Mutating a minibinder against Lactococcus tyrosine recombinase XerD

Target sequence: MLKEYHKIQQVEAVKKETKQKAEIKNLSLVYRPITSPGHFLAFLILEFGLTFSEIQQLRWENFNWKFKILTVEKAGLKRVLPIRDKFALYTQRINNADELFTKSRQFLYLELKKYTDLTAKELREQYILQQVRAGKTVYELAEALGLSTTTTLEKYYK

Starting binder sequence: MTERERRRHALVERGLNRILDPGASEAFRRLMEDVGLALASYAEVLQDRGASREEIEEKYQEFLRHTKDDVTPQEARIFRGMVEFLMAAM

The two are predicted to dock like this:
């Protein structure tokens, strides 16, 4: 079951109740039907931990709705991330004419700024904090982020 | 790419070469590769947490059941074949 798959990716937090360090924000409004390019952009970063560069390389073919997987490529290397069932519902209302994936970094920056005061870097940090709270090991998280080492993540696992 | 990731990709490639029809399109091959990588990665997480071979197989059977009505007969056959291949390689 896809829910169990996501649950197992969310390791128990018993070893990593480290949420006293950086502040997790209430971002529940992001997990609602998408209303704008900036909203979709924030959702992609929060749900998948993606950078602007990775988002710019996405195509709709990378989202497989039958198997509930997203394929992300970075520097010719591929990783596969689960898509939660509710994500499909959030994106069903996005008009095809409004594809983020073909837009410049300046466009992405400006659309995100219209939607939220948080930068892409801050949103990606929120993804990291949520995964740590959920009990992901530093190695699982590095893999989910497409990182070859764990060095930049170590501060979250003191 | 880490050594674990390299081994995972190599394993999935071997499985697809054995299972995938010779006439399959590049798009279909890419799809089934992605599915195979997801399955292999899932097993790795379960193994890291101490799951037995039998527990992993049951999770794979659960995945098969949940996708059955959404996939074509060809997709289902390749999916089952990949599951069998990955279990045998364990």
């Amino acid at each position: 079951m896809l829910k169990e798959y996501h649950k197992i990716q969310q390791v128990e937090a018993v070893k990593k109740e480290t949420k006293q360090k950086a502040e997790i924000k209430n971002l529940s409004l992001v997990y609602r039907p998408i209303t704008s390019p900036g909203h979709f952009l924030a959702f992609l970063i929060l749900e998948f931990g993606l950078t602007f560069s990775e988002i710019q390389q996405l195509r709709w073919e990378n989202f497989n709705w039958k198997f509930k997987i997203l394929t992300v490529e970075k520097a010719g290397l591929k990783r596969v991330l689960p898509i939660r069932d509710k994500f499909a519902l959030y994106t069903q209302r996005i008009n095809n004419a409004d594809e983020l994936f073909t837009k410049s970094r300046q466009f992405l920056y400006l659309e995100l700024k219209k939607y939220t005061d948080l930068t892409a870097k801050e949103l990606r940090e929120q993804y990291i904090l949520q995964q740590v709270r959920a009990g992901k090991t530093v190695y699982e998280l590095a893999e989910a982020l497409g990182l070859s080492t764990t060095t930049t993540l170590e501060k979250y696992y003191k | 790419m880490t050594e674990r990731e390299r081994r995972r990709h190599a394993l999935v490639e071997r499985g697809l070469n054995r299972i995938l029809d010779p006439g399959a399109s590049e798009a279909f091959r890419r799809l089934m590769e992605d599915v195979g990588l997801a399955l292999a990665s899932y097993a790795e997480v379960l193994q890291d947490r101490g799951a037995s071979r039998e527990e992993i197989e049951e999770k794979y059977q659960e995945f098969l059941r949940h996708t059955k009505d959404d996939v074509t007969p060809q997709e289902a056959r390749i999916f089952r074949g990949m599951v069998e291949f990955l279990m045998a390689a364990m």

The structures here are computed rather than measured, so every effect on binding is a prediction.

Problem. What does the binder mutation p.Glu5Met do to the predicted strength of the complex?

Solution. It strengthens it greatly. Glu5, in the binder's first helix, lies near the target's Glu143, another negative charge. Met5 instead rests against target Leu77 and Arg79, and binder Met1 and His9 gain contacts too. Trading repulsion for nonpolar contact probably explains the gain. This mutant becomes the incumbent, the best design so far.

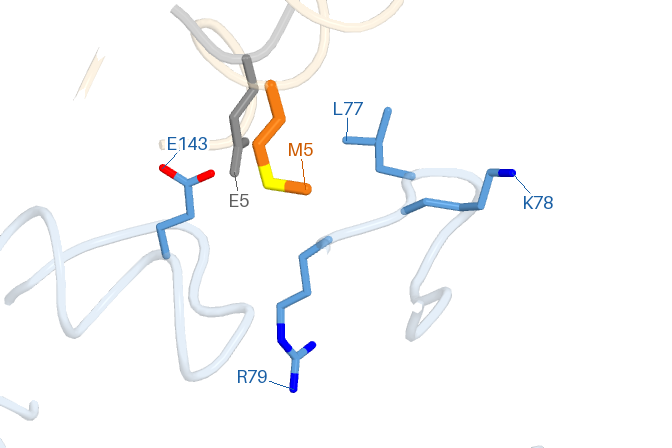
Binder p.Glu5Met, with the old side chain gray, the new one orange, and target Leu77, Lys78, Arg79 and Glu143 blue. Only one of the repeated predictions is pictured each time, with dashes for its possible hydrogen bonds; the text goes by what most predictions agree on, which may be fewer bonds.

Problem. Is p.Arg8His with p.Glu62Val a good or bad idea for predicted binding?

Solution. A bad idea; modelled binding drops. Binder Arg8 forms a salt bridge with target Glu143, which the shorter, mostly neutral histidine only grazes. In helix 3, Glu62 has no lasting contact and Val62 merely brushes target Met1. The lost bridge is the likelier cause, although binder Arg4 now pairs with Glu143. The incumbent stays.

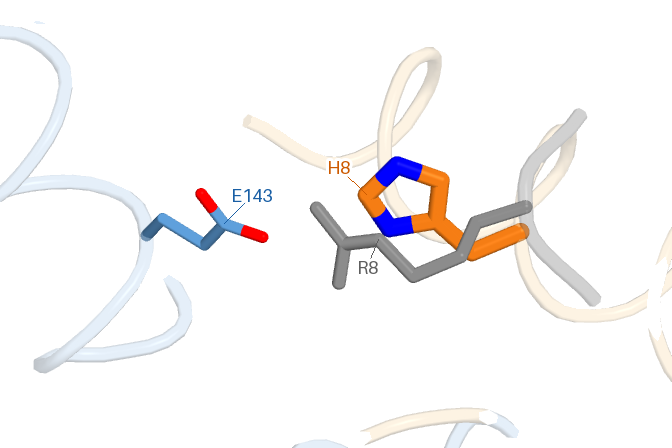
Binder p.Arg8His beside target Glu143.

Problem. Determine whether p.Leu31Met retains, exceeds or falls short of the incumbent's predicted binding.

Solution. It exceeds it. Leucine and methionine at this helix 2 position both make only glancing contact with target Asn64, so the contacts do not explain the gain. The new incumbent carries Met5 and Met31.

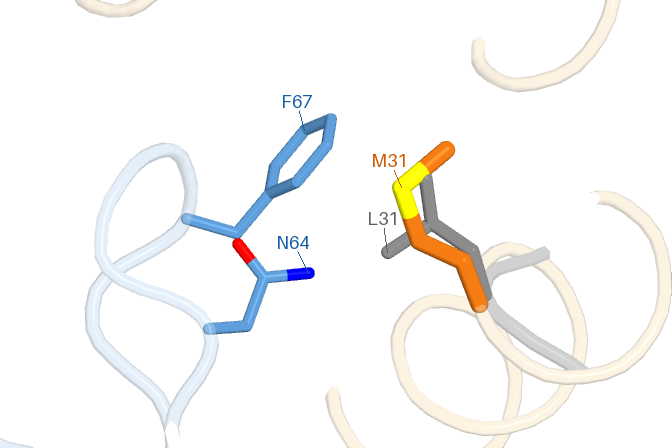
Binder p.Leu31Met near target Asn64 and Phe67.

Problem. Is predicted binding diminished by p.Asp34Tyr with p.His66Trp?

Solution. Yes, severely. Binder Asp34, in helix 2, hydrogen-bonds to target Thr71 and forms a salt bridge with Lys78. Tyr34 touches both but loses those bonds, bonding to target Asn62 instead. In helix 3, His66 skims target Met1 and Leu2, whereas Trp66 lies against Leu2 and Lys3. A bulky ring may suit Asp34's polar site poorly, but either mutation could be responsible. Neither is kept.

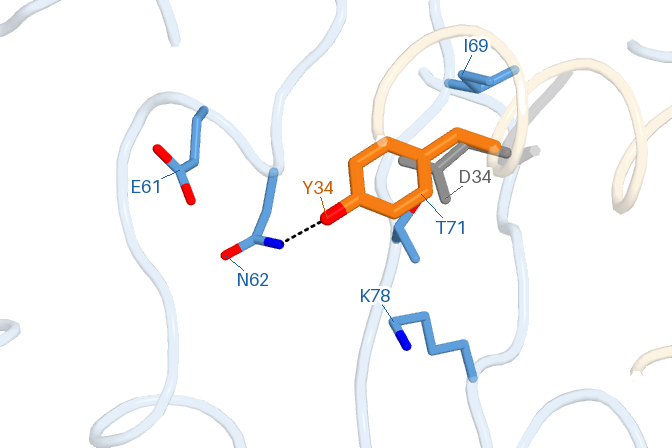
Binder p.Asp34Tyr among target Glu61, Asn62, Ile69, Thr71 and Lys78.

Problem. What does p.Val71His do to the modelled strength of the complex?

Solution. It weakens it. From a binder loop, Val71 contacts target Lys66 and Phe67; histidine keeps only Phe67. Some contacts form elsewhere, but binder Asp34 loses its bond to target Thr71, and binder Ala38 leaves target Ile69 and Val80. The larger, more polar ring may shift how the binder sits. Val71 stays.

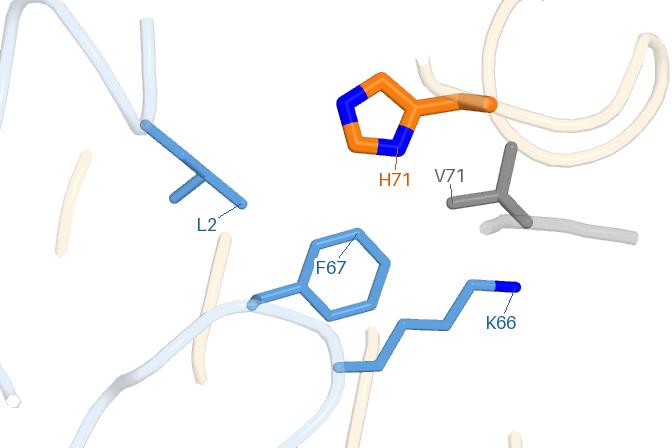
Binder p.Val71His with target Leu2, Lys66 and Phe67.

Problem. For predicted binding, is p.His9Gln a good or bad idea?

Solution. Neither, really; computed binding holds steady. Binder His9, in helix 1, touches target Leu77 and Lys78 and hydrogen-bonds to the Lys78 backbone. Glutamine does all of this too, suggesting that an amide can stand in for the ring. The incumbent is unchanged.

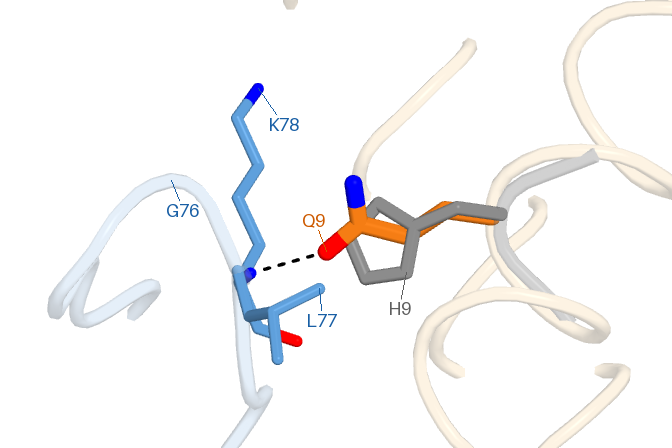
Binder p.His9Gln beside target Gly76, Leu77 and Lys78.

Problem. Determine whether p.Arg8Gln with p.Phe63Leu retains, exceeds or falls short of the incumbent's modelled binding.

Solution. It falls far short. Uncharged Gln8 gives up the salt bridge to target Glu143. The binder also docks differently: helix 3 position 63, which meets target Met1 and Leu2 as phenylalanine, meets Val80 as leucine. With the whole arrangement altered, the loss cannot be assigned to one mutation. Both are discarded.

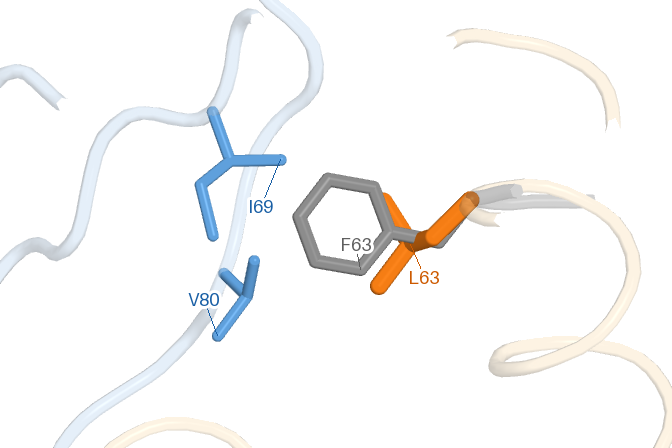
Binder p.Phe63Leu near target Ile69 and Val80, with the old binder laid onto the new pose.

Problem. Does p.Tyr42Leu with p.Phe79Leu diminish computed binding?

Solution. No, it is about the same. Binder Tyr42, in helix 2, lies against target Met1, Tyr5 and Ile8, and leucine holds none of these contacts. In helix 4, Leu79 meets target Phe67 just as Phe79 does. Neither ring seems essential, though new contacts from binder Met31 and Met32 to Phe67 may compensate. The incumbent stands.

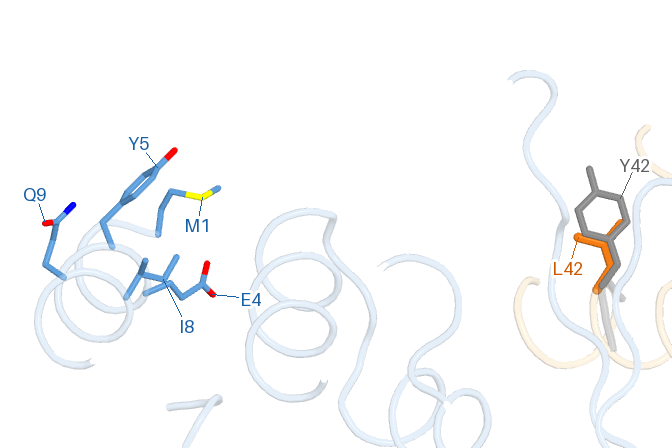
Binder p.Tyr42Leu with target Met1, Glu4, Tyr5, Ile8 and Gln9.

Problem. What does p.Ala38Ile do to the expected strength of the complex?

Solution. It weakens it greatly. Binder Ala38, in helix 2, nestles against target Ile69 and Val80. Isoleucine also reaches target Leu2 and Tyr5, but hydrogen bonds from binder Asp34 to target Thr71 and from the binder Asp70 backbone to target Lys66 disappear. The branched side chain probably crowds a tight space, so extra contact need not mean a better fit. Ala38 stays.

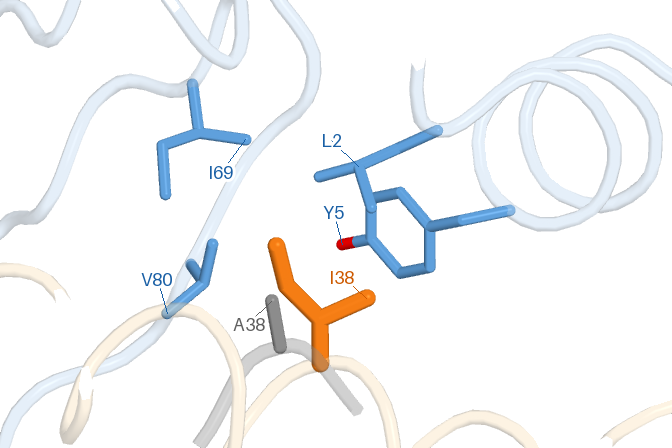
Binder p.Ala38Ile among target Leu2, Tyr5, Ile69 and Val80.

Problem. Is p.Lys59Thr with p.Glu75Asn a good or bad idea for modelled binding?

Solution. A bad idea; predicted affinity falls. Binder Lys59, in helix 3, touches target Glu4, while Glu75, in helix 4, forms a salt bridge with target Lys66. Neither shorter, neutral replacement keeps a stable contact. Losing complementary charges plausibly explains the drop, though each mutation's share is unknown. Neither is carried forward.

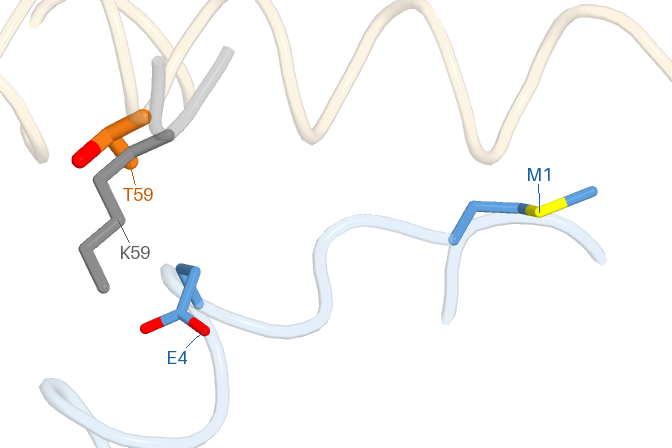
Binder p.Lys59Thr near target Met1 and Glu4.

Problem. Determine whether p.Met5Ile with p.Ala38Gly retains, exceeds or falls short of the incumbent's computed binding.

Solution. It retains it. Binder Met5 touches target Leu77, Arg79 and Glu143 in the incumbent; Ile5 keeps only Leu77. Gly38 loses alanine's contact with target Ile69 and scarcely reaches Val80. Unless the effects cancel, position 5 accepts another nonpolar residue, and position 38 tolerates shrinking better than growing. The incumbent remains.

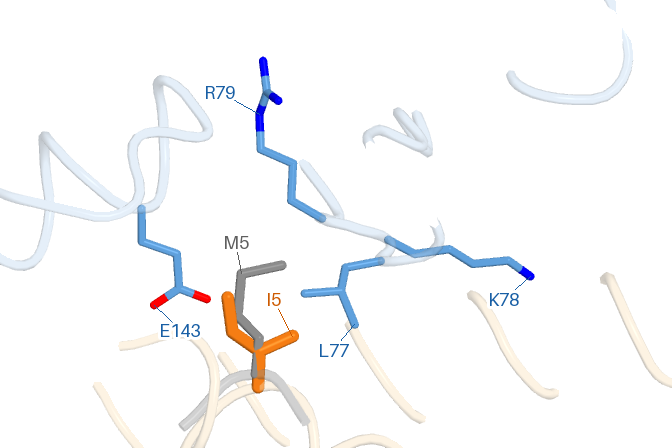
Binder p.Met5Ile with target Leu77, Lys78, Arg79 and Glu143.

Problem. Is modelled binding diminished in the p.Leu37Ser mutant?

Solution. Yes, sharply. Binder Leu37, in helix 2, rests on target Lys78 and Val80, whereas small, polar serine just brushes Val80. Binder Met5, Arg6 and His9 all lose contact with target Leu77 as well. Leucine's nonpolar bulk appears to seat both helices against this target strand, and it is kept.

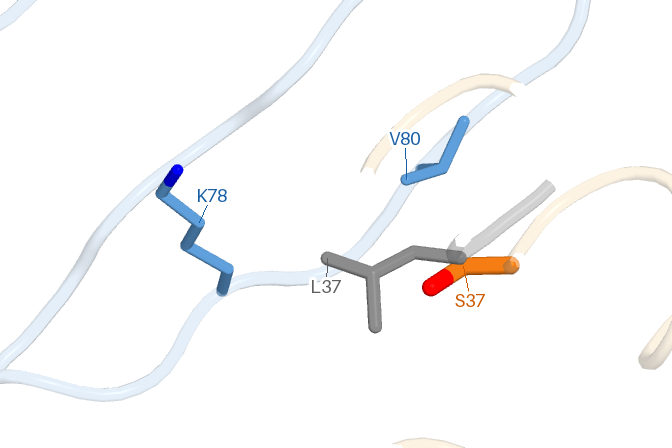
Binder p.Leu37Ser beside target Lys78 and Val80.

Problem. What does p.Tyr42Phe do to the predicted strength of the complex?

Solution. Nothing notable. Without the hydroxyl, the binder's ring still meets target Tyr5 and Ile8, though no longer Met1. As with leucine here, the position appears forgiving. The incumbent keeps Tyr42.

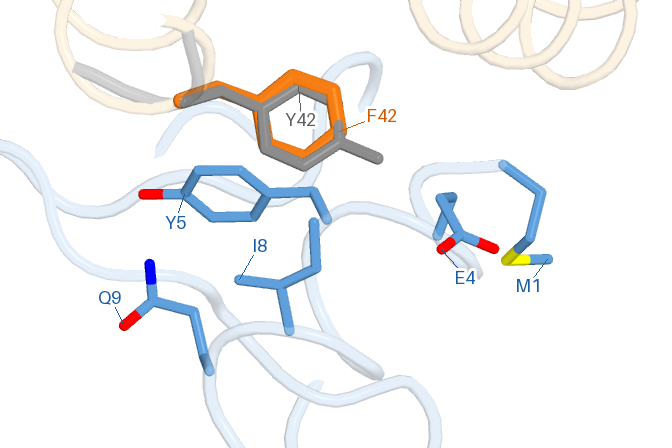
Binder p.Tyr42Phe with target Met1, Glu4, Tyr5, Ile8 and Gln9.

Problem. Good idea or bad idea for computed binding: p.Phe63Arg?

Solution. Neither; predicted binding hardly moves. Binder Phe63 lies against target Met1 and Leu2, while arginine finds no lasting partner. That nonpolar contact seems to contribute little, so its loss alone is unlikely to explain the earlier result with Leu63. The incumbent is unchanged.

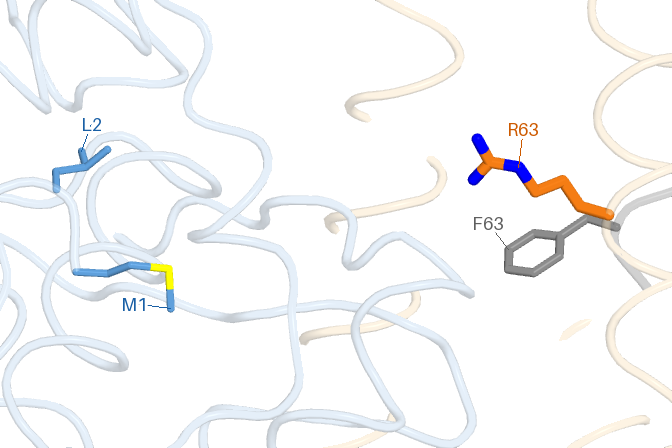
Binder p.Phe63Arg near target Met1 and Leu2.

Problem. Determine whether p.Arg8Gln alone retains, exceeds or falls short of the incumbent's predicted binding.

Solution. It falls short. Binder Arg8's salt bridge to target Glu143 dwindles to a faint touch from glutamine. This isolates a cost at position 8, probably from the missing positive charge, and fits the His8 result. The drop is smaller than when p.Phe63Leu accompanies it. Arg8 stays.

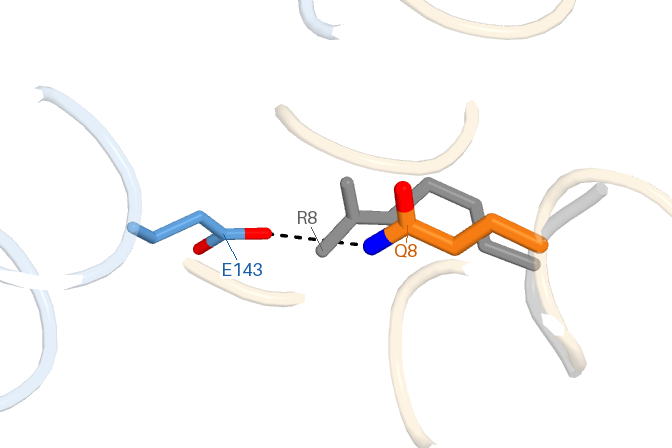
Binder p.Arg8Gln beside target Glu143.

Problem. Does p.Leu37Lys diminish expected binding?

Solution. Yes, drastically. Leucine's contacts with target Lys78 and Val80 vanish, lysine makes no stable ones, and the binder settles into another orientation. A positive charge beside Lys78 may add to the harm, but the serine result suggests that losing the nonpolar side chain is enough. Leu37 stays.

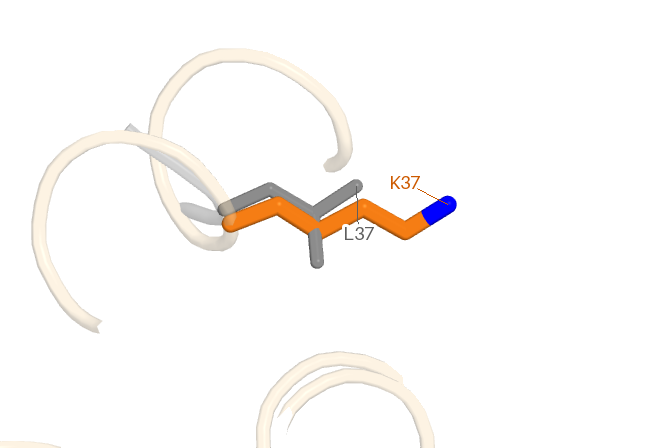
Binder p.Leu37Lys, with the old binder laid onto the new pose and no target residue close enough to draw.

Problem. What does p.Asp34Tyr with p.Tyr42Asn do to the computed strength of the complex?

Solution. It weakens it greatly. Binder Tyr34 again touches target Thr71 and Lys78 without aspartate's bonds to them. Asn42 loses target Met1 but keeps Tyr5 and Ile8 and hydrogen-bonds to Gln9. Since position 42 tolerates other changes and both Tyr34 mutants fare badly, suspicion falls on Tyr34, though it is never tested alone. The incumbent stands.

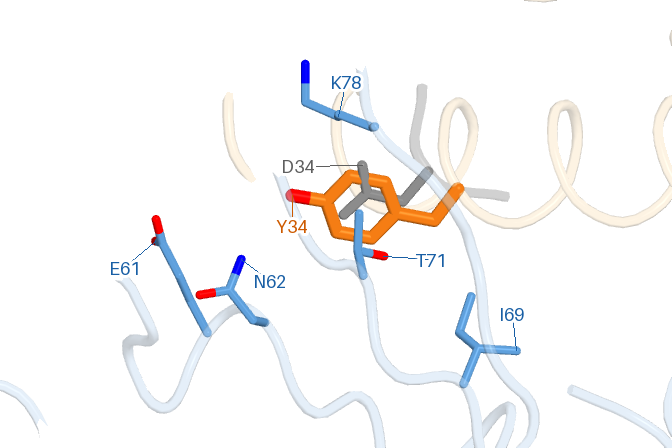
Binder p.Asp34Tyr with target Glu61, Asn62, Ile69, Thr71 and Lys78.

Problem. Is p.His9Asn with p.Glu33Arg a good or bad idea for predicted binding?

Solution. A good idea; modelled affinity rises. Binder Asn9 keeps the hydrogen bond to the target Lys78 backbone but lets go of Leu77. In helix 2, Glu33's salt bridge to Lys78 gives way to Arg33, which lies against that lysine despite their like charges. Binder Asp34 loses its own bridge to Lys78, but both it and the Met31 backbone gain hydrogen bonds to target Asn64. Those bonds may outweigh the lost bridges, although neither mutation can be credited alone. This mutant becomes the incumbent.

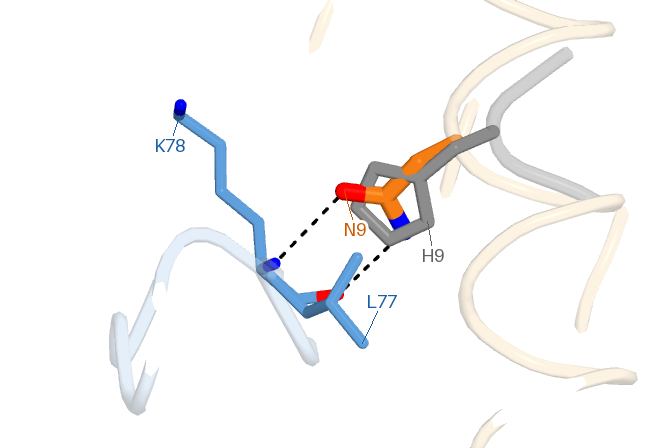
Binder p.His9Asn beside target Leu77 and Lys78.

The best design overall carries p.Glu5Met, p.His9Asn, p.Leu31Met and p.Glu33Arg. It has a confidently modelled interface and is predicted to bind far better than the starting binder.

Final binder sequence: MTERMRRRNALVERGLNRILDPGASEAFRRMMRDVGLALASYAEVLQDRGASREEIEEKYQEFLRHTKDDVTPQEARIFRGMVEFLMAAM

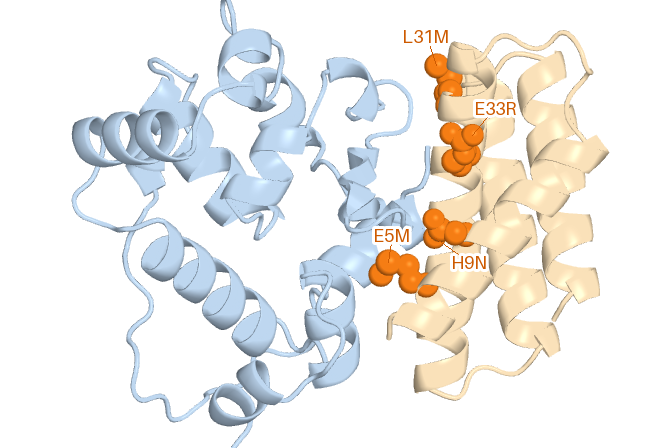
The whole final complex, with the target pale blue, the binder pale orange, and side chains that differ from the start as orange spheres.

Against this target, the predictions favor a binder whose first two helices sit closely on the strand from target Leu77 to Val80. In helix 1, they favor a nonpolar residue at position 5, arginine at 8 to pair with target Glu143, and a polar side chain at 9 that can bond to the target Lys78 backbone. In helix 2, they favor leucine at 37 against target Lys78 and Val80, a very small residue at 38, methionine over leucine at 31, and probably aspartate at 34 to bond with target Thr71 and Asn64.

Around target Lys66 and Phe67, binder Val71 is preferred to histidine. Binder Lys59 and Glu75 are worth keeping, though they are only tested together. Binder positions 42, 63 and 79 appear more forgiving, and salt bridges to target Lys78 seem dispensable.

The predictions weigh against a negative charge at binder position 5, loss of the positive charge at 8, a polar or charged residue at 37, and added bulk at 38 and probably at 34, even when that bulk brings more contact.